Side-chain changes in a minibinder against a phage protein

The target is a phage protein, or possibly one domain of it: MGLLPARTAVLNYMSTVDEADTQQVMLALKSQYGREKQFTEPLFLEHLMSLECNGYLEQTGYDLDELGNLRIRYKITEDGQSAVEKYVVKEFRH

The starting design is a minibinder of 94 residues: MSLSSQTVDVDLDGTTIRVRIYLIIYPNGKPDEFVAIISKDPPPSEGTLAKLEKGAEDLKEELVKALEKLLGLKLNASIKFKNGKIESITLEKV

Here is the predicted structure of the unmutated complex.
Amino acid sequence: MGLLPARTAVLNYMSTVDEADTQQVMLALKSQYGREKQFTEPLFLEHLMSLECNGYLEQTGYDLDELGNLRIRYKITEDGQSAVEKYVVKEFRH
Amino acid sequence: MSLSSQTVDVDLDGTTIRVRIYLIIYPNGKPDEFVAIISKDPPPSEGTLAKLEKGAEDLKEELVKALEKLLGLKLNASIKFKNGKIESITLEKV
């Protein structure tokens, strides 16, 4: 099984749920990506923010977690869904 | 807490770069954060400009510093406003 780039995998996962924050995304991807050095909360938050910057995600809310760190919830947009369908190899989509 | 965010298209040496900017104000004395996230691929639909909230002028120095860090360059910047909102930011390499 080949792995998508982590940022693309985040977008692909977002296409399968109504909304998620960074921890929920990481939990969902842990079995596939959890051994990567880049499997960190700051980097995955950057992935989500970057996807929002592209217009593929939009915020649905925000708060602070128990450690006082920013937590933003996102949902996929129509543009994000199109990007998944256009760029994600069928064997990686759910 | 308070989170303000927007997406801005930035013209760097003739290349349009989409930047999403966050201003995060934390409770409990934690330092405020200014985060600029750049997307290199592809820019959003042409003519779509995210707008900084009112206060973008107060944040000009922090915006430039965030972009310098993100791009790895020393930059001069000018900000174009339309109707009290940021319309575009022009960057030049130093």

All structures are computed, so every effect on binding is a prediction rather than a measurement.

The first variant changes the binder's D to K at position 32, in the third strand, and L to I at position 49, in the first helix. The starting design cannot be placed reliably on the target, so neither residue has known contacts. This form is predicted to grip the target less tightly. It too lacks a reliable placement, leaving the result unexplained, and the starting design remains the running best.

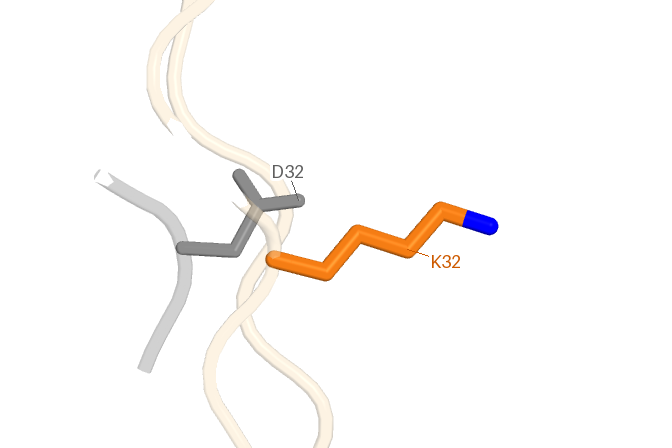
D to K at position 32, with the old side chain gray and the new one orange; target residues, blue in close-ups, are too distant to appear. The close-ups each come from a single predicted structure, whose polar contacts are dashed; the description keeps to bonds found in a majority of the models.

The next variant changes L to V at position 23, in the second strand, again with no contacts to go on. The mutation seems to hurt predicted binding and is dropped. No trustworthy arrangement of the two chains emerges to suggest why.

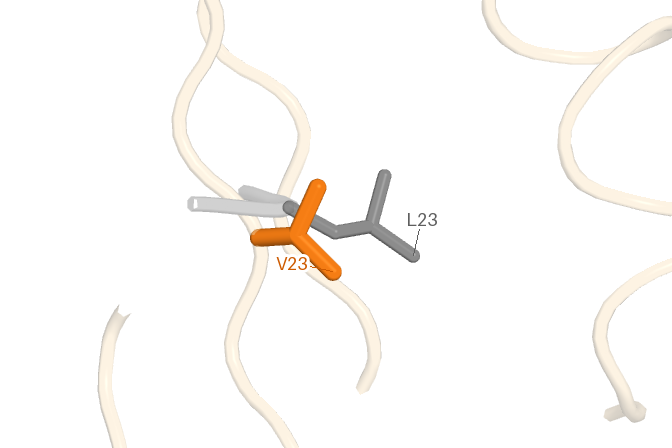
L to V at position 23, with no target residue close enough to draw.

Y to N at position 22 and F to Q at position 34 replace aromatic residues of undetermined contacts in the second and third strands. The result is greatly improved predicted binding, and this variant becomes the running best. The binder now has a defined site, with Q34 against target helix residues L45 and M49, and N22 grazing target M49, Q59, I72 and Y74. Smaller amides may fit where rings could not, although the two contributions cannot be separated.

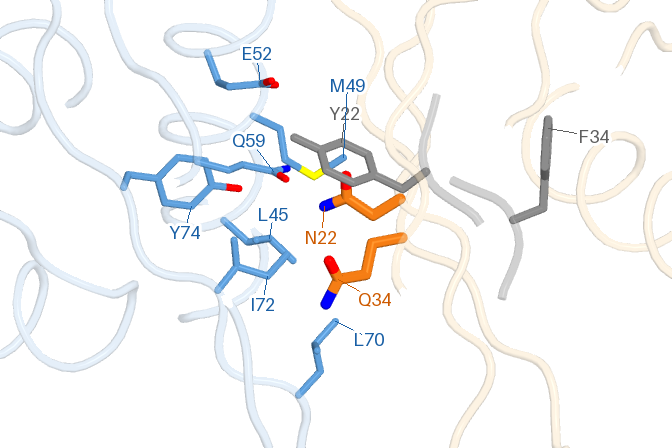
Y to N at position 22 and F to Q at position 34, with target L45, M49, E52, Q59, L70, I72 and Y74.

D to K at position 32 is next paired with P to E at position 42, in a binder loop. Neither original residue keeps contact with the target. The pair is expected to weaken the complex greatly and is discarded. The binder's placement becomes uncertain, and no contact accounts for the loss.

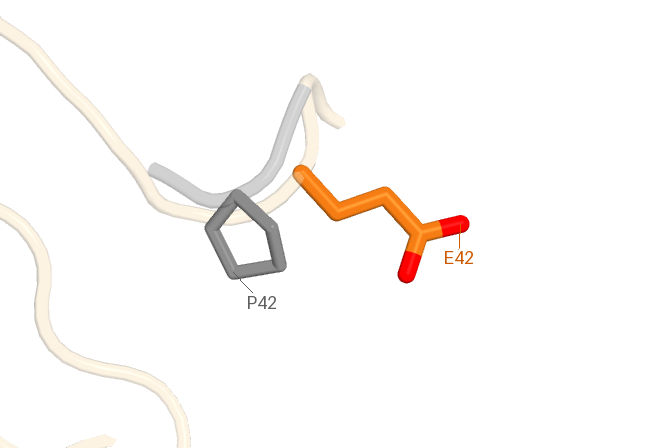
P to E at position 42, overlaid on the earlier pose, with no target residue in range.

Another variant changes L to E at position 3, a loop residue resting on target Y62 and I72, and N to Q at position 22, which grazes the surface around target Q59. It is predicted to grip far less tightly and is set aside. No dependable binding mode remains. A charge on a hydrophobic patch may be costly, as may a longer amide.

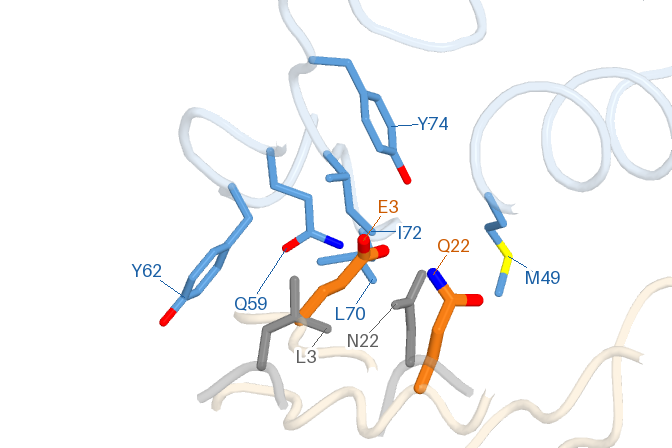
L to E at position 3 and N to Q at position 22, overlaid on the earlier pose, with target M49, Q59, Y62, L70, I72 and Y74.

L to F at position 3 and Q to F at position 34 alter the residues lying on target Y62 and I72 and on target L45 and M49, respectively. Predicted binding suffers badly, and neither is kept. The complex is no longer well defined, perhaps because one or both rings crowd the interface.

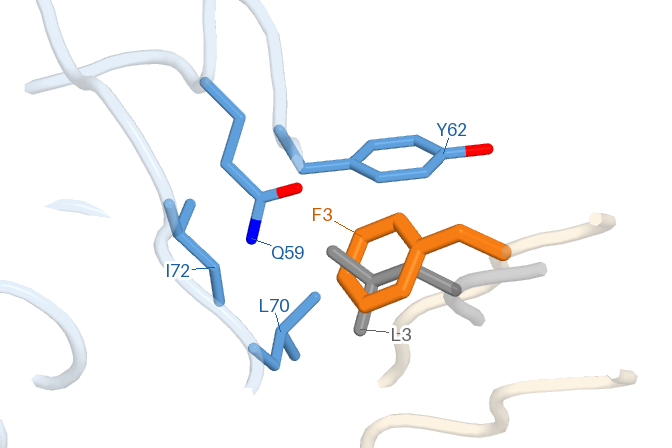
L to F at position 3, with target Q59, Y62, L70 and I72.

P to E at position 42 is then tested alone, at a proline with no lasting target contact. The outcome is much poorer predicted binding, so proline stays. Glutamate makes no lasting contact either, leaving the loss without a direct explanation. Proline restricts the backbone and may hold this loop in a useful shape.

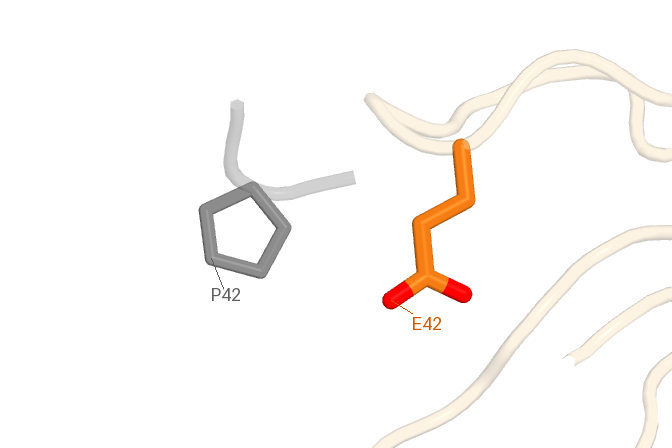
P to E at position 42, with the old binder overlaid on the new pose and no target residue nearby.

At the binder's amino terminus, M to R at position 1 accompanies S to Y at position 2. M1 lies against target Y62 and L64, while S2 brushes that tyrosine. The mutations are expected to weaken the complex severely and are rejected. The variant has no credible placement; the added charge or bulk may suit this largely nonpolar surface poorly.

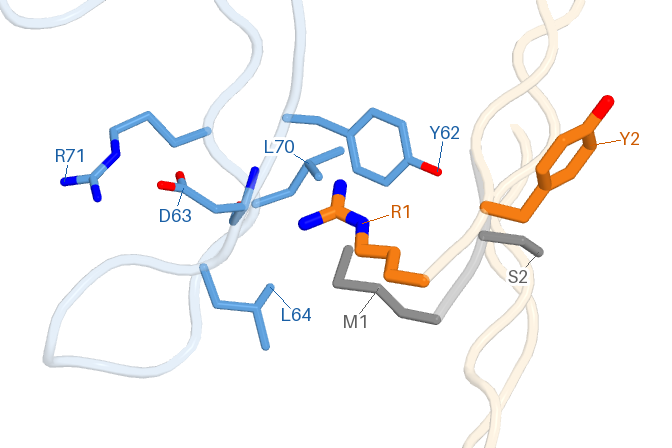
M to R at position 1 and S to Y at position 2, overlaid on the earlier pose, with target Y62, D63, L64, L70 and R71.

The following variant combines D to K at position 32 with K to R at position 85, in the fifth strand. Neither old residue touches the target consistently. This form is predicted to grip more tightly and becomes the running best. K32 lies against target L64 and hydrogen bonds to the backbone of target G68, while R85 rests on target L43 and forms a salt bridge with target E46. Both longer side chains probably help by reaching new partners, though neither is tested alone. Elsewhere, binder Q34 gains a hydrogen bond to the backbone of target L70, and binder L3 packs against that leucine. Binder I24 shifts from target L70 to Y62, and binder M1 loses its packing on target Y62 and L64.

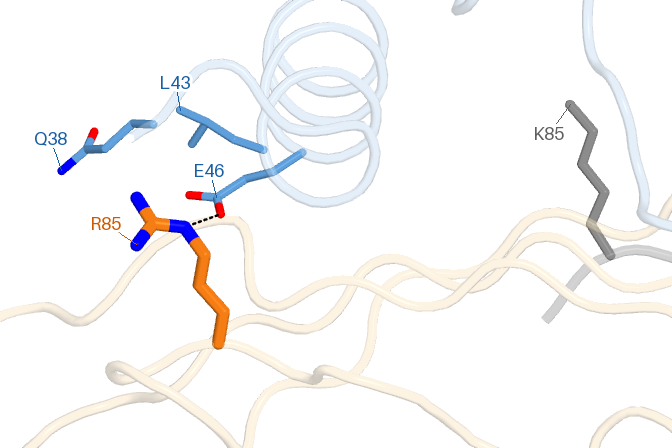
K to R at position 85, with the old binder overlaid on the new pose beside target Q38, L43 and E46.

R to A at position 20, in the second strand, comes with P to E at position 42, which lacks steady contacts. R20 lies across target M49 and C53 and forms a salt bridge with target E52. The pair appears very harmful to predicted binding and is dropped. A20 only skims target M49 and C53, and binder K32 loses its contacts. New packing, including binder E42 against target R7 and H47, apparently cannot compensate.

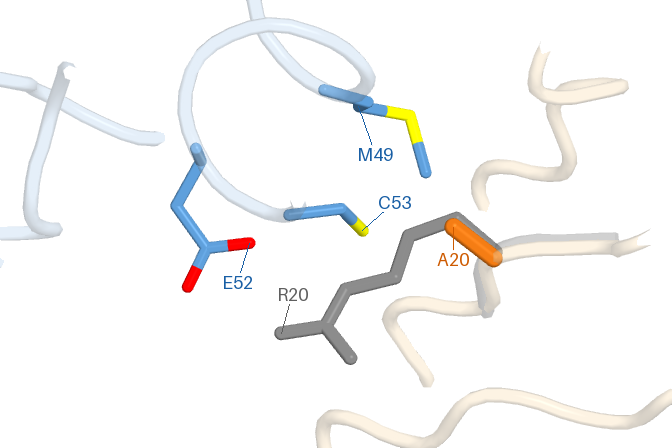
R to A at position 20, with target M49, E52 and C53.

T to I at position 7 and E to R at position 33 change strand residues that lightly touch target C53 and L70, respectively. The net result is far poorer predicted binding, and the running best stands. The variant cannot be positioned with confidence, and such marginal contacts do not explain why.

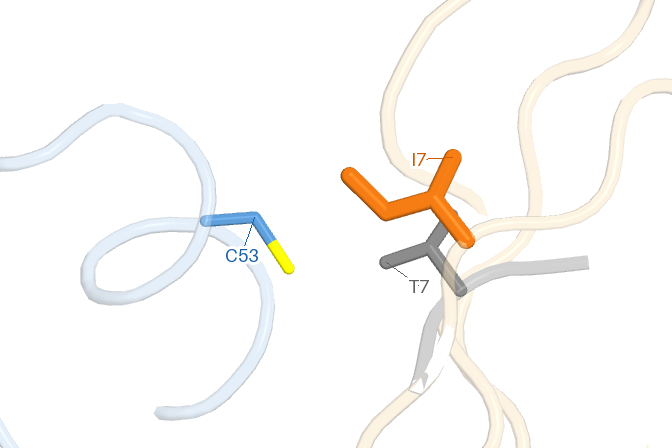
T to I at position 7, with target C53.

M to G at position 1 is combined with N to P at position 22. M1 now only brushes target Y62, whereas N22 hydrogen bonds to target Q59 and rests on target I72. A much weaker complex is expected, and both mutations are discarded. No reliable placement survives, plausibly because proline removes the side-chain amide and disrupts strand hydrogen bonding, though glycine may contribute.

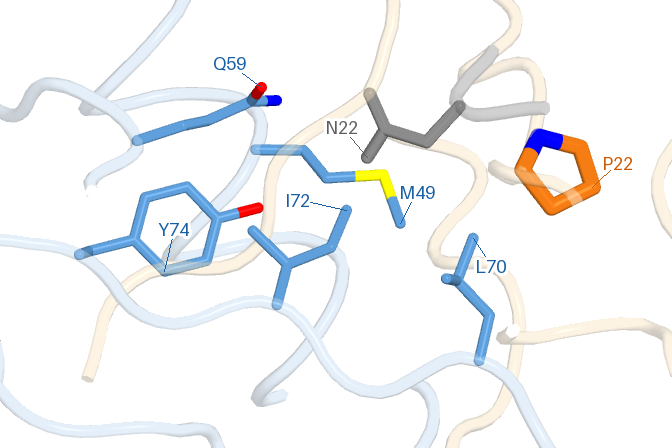
N to P at position 22, overlaid on the earlier pose, with target M49, Q59, L70, I72 and Y74.

L to I at position 3 and R to N at position 20 alter the leucine covering target Y62, L70 and I72 and the arginine paired with target E52. This form is predicted to hold the target far less tightly and is not retained. Its contacts are uncertain, but asparagine cannot form the salt bridge, and isoleucine may fit the patch differently.

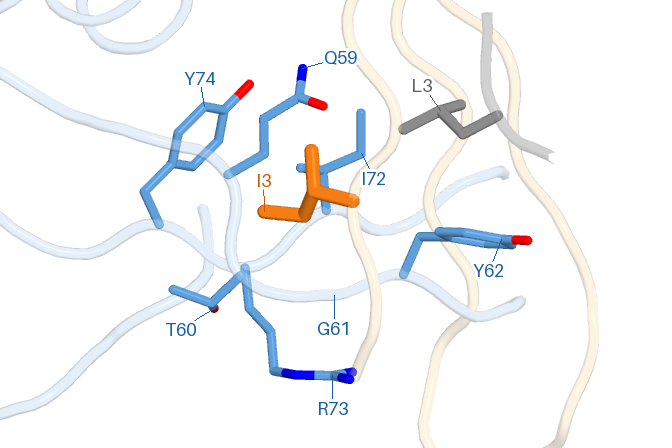
L to I at position 3, overlaid on the earlier pose, with target Q59, T60, G61, Y62, I72, R73 and Y74.

I to N at position 24 and V to A at position 35 change strand residues that, respectively, pack against target Y62 and graze target M49. They seem to help predicted binding, and both enter the running best. N24 touches target Y62 only lightly, and A35 still grazes target M49, so the contacts do not explain the gain.

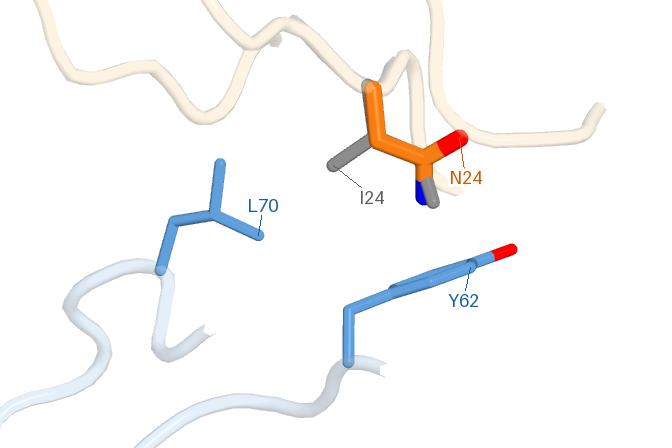
I to N at position 24, with target Y62 and L70.

L to T at position 3, on the target patch of Y62, L70 and I72, is paired with E to W at position 33, which skims target L70. Overall, predicted binding is much poorer, and neither is adopted. The binding mode becomes indeterminate. Threonine offers less nonpolar surface and tryptophan adds bulk, and either could be responsible.

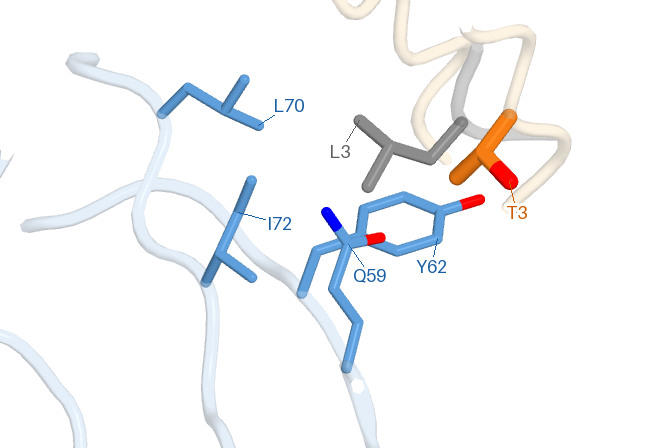
L to T at position 3, overlaid on the earlier pose, with target Q59, Y62, L70 and I72.

L to I at position 3 returns on the same patch, now with I to L at position 86, a fifth-strand residue that brushes the target's P42. The pair is expected to weaken the complex and is set aside. I3 keeps target Y62 and L70 but loses I72, while L86 retains the light contact of its predecessor. Branching nearer the backbone may prevent I3 from covering the whole patch.

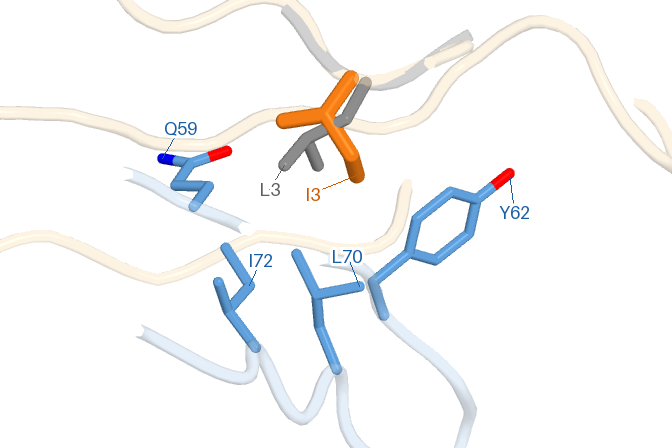
L to I at position 3, with target Q59, Y62, L70 and I72.

L to I at position 23 changes a residue in marginal contact with target L70. This form is predicted to grip more tightly and becomes the running best. I23 remains marginal, but binder Q34 gains packing against target L45, suggesting an indirect effect. Valine also favors strands yet fared worse in the starting design, so side-chain size or the surrounding mutations may matter.

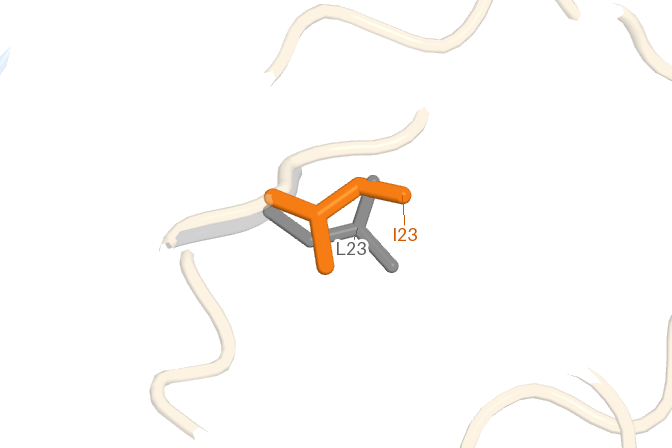
L to I at position 23, with no target residue close enough to draw.

R to A at position 20 now appears alone, replacing the side chain that meets target M49, E52 and C53. It seems to hurt predicted binding, so arginine stays. A20 keeps only target M49. Binder S5 gains hydrogen bonds to target E52, but binder L3 loses its backbone hydrogen bond to target Y62 and its packing on target L70 and I72. Arginine may therefore align the binder as well as supply a salt bridge.

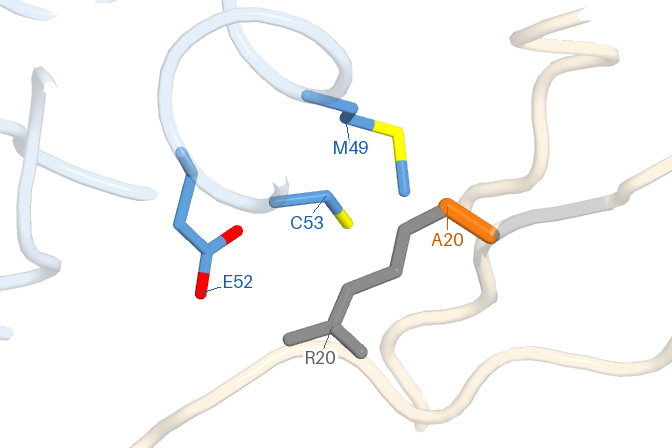
R to A at position 20, with target M49, E52 and C53.

S to R at position 5, where the first strand hydrogen bonds to target Q59, is combined with P to E at position 42, which has no steady partner. The result is far poorer predicted binding, and both are rejected. No clear placement remains. Arginine may be too large here, but the loop mutation was already damaging alone.

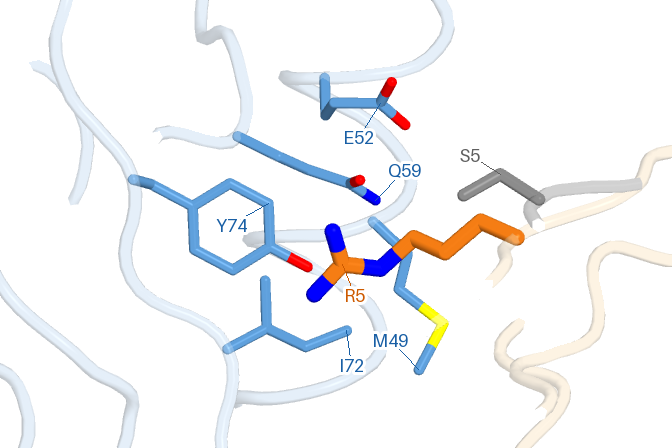
S to R at position 5, overlaid on the earlier pose, with target M49, E52, Q59, I72 and Y74.

The overall best design carries N22, I23, N24, K32, Q34, A35 and R85, and is predicted to bind far better than the start, through a confidently modelled interface: MSLSSQTVDVDLDGTTIRVRININIYPNGKPKEQAAIISKDPPPSEGTLAKLEKGAEDLKEELVKALEKLLGLKLNASIKFKNGRIESITLEKV

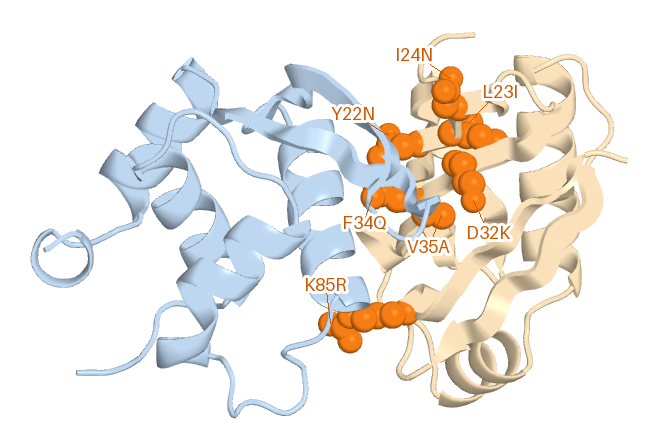
The final complex, with the target pale blue, the binder pale orange and side chains that differ from the start as orange spheres.

The predictions favor a binder whose strands span both the helical and the strand surfaces of this site. Against the target's strands, they favor leucine at position 3, covering target Y62, L70 and I72, and compact polar residues, S5 and N22, hydrogen bonding to target Q59. Binder N24 rests on target Y62, and binder Y26 and K32 on target L64, with the long lysine also reaching the backbone of target G68. Glutamine at position 34 links the two surfaces, packing against target L45, M49, L70 and I72 while hydrogen bonding to the backbone of target L70.

Along the target's helical surface, the predictions favor arginines at positions 20 and 85, paired with target E52 and E46. Nonpolar residues complete this face, with binder A36 against target E46 and binder I38 against target M49, S50 and C53. Isoleucine at position 23 and proline at position 42 are preferred despite little or no direct contact. The clearest things to avoid are alanine at position 20 and glutamate at position 42. On the weaker evidence of paired mutations, the predictions also disfavor replacing the binder's L3, lengthening N22 or exchanging it for proline, and placing aromatic rings at positions 22 and 34.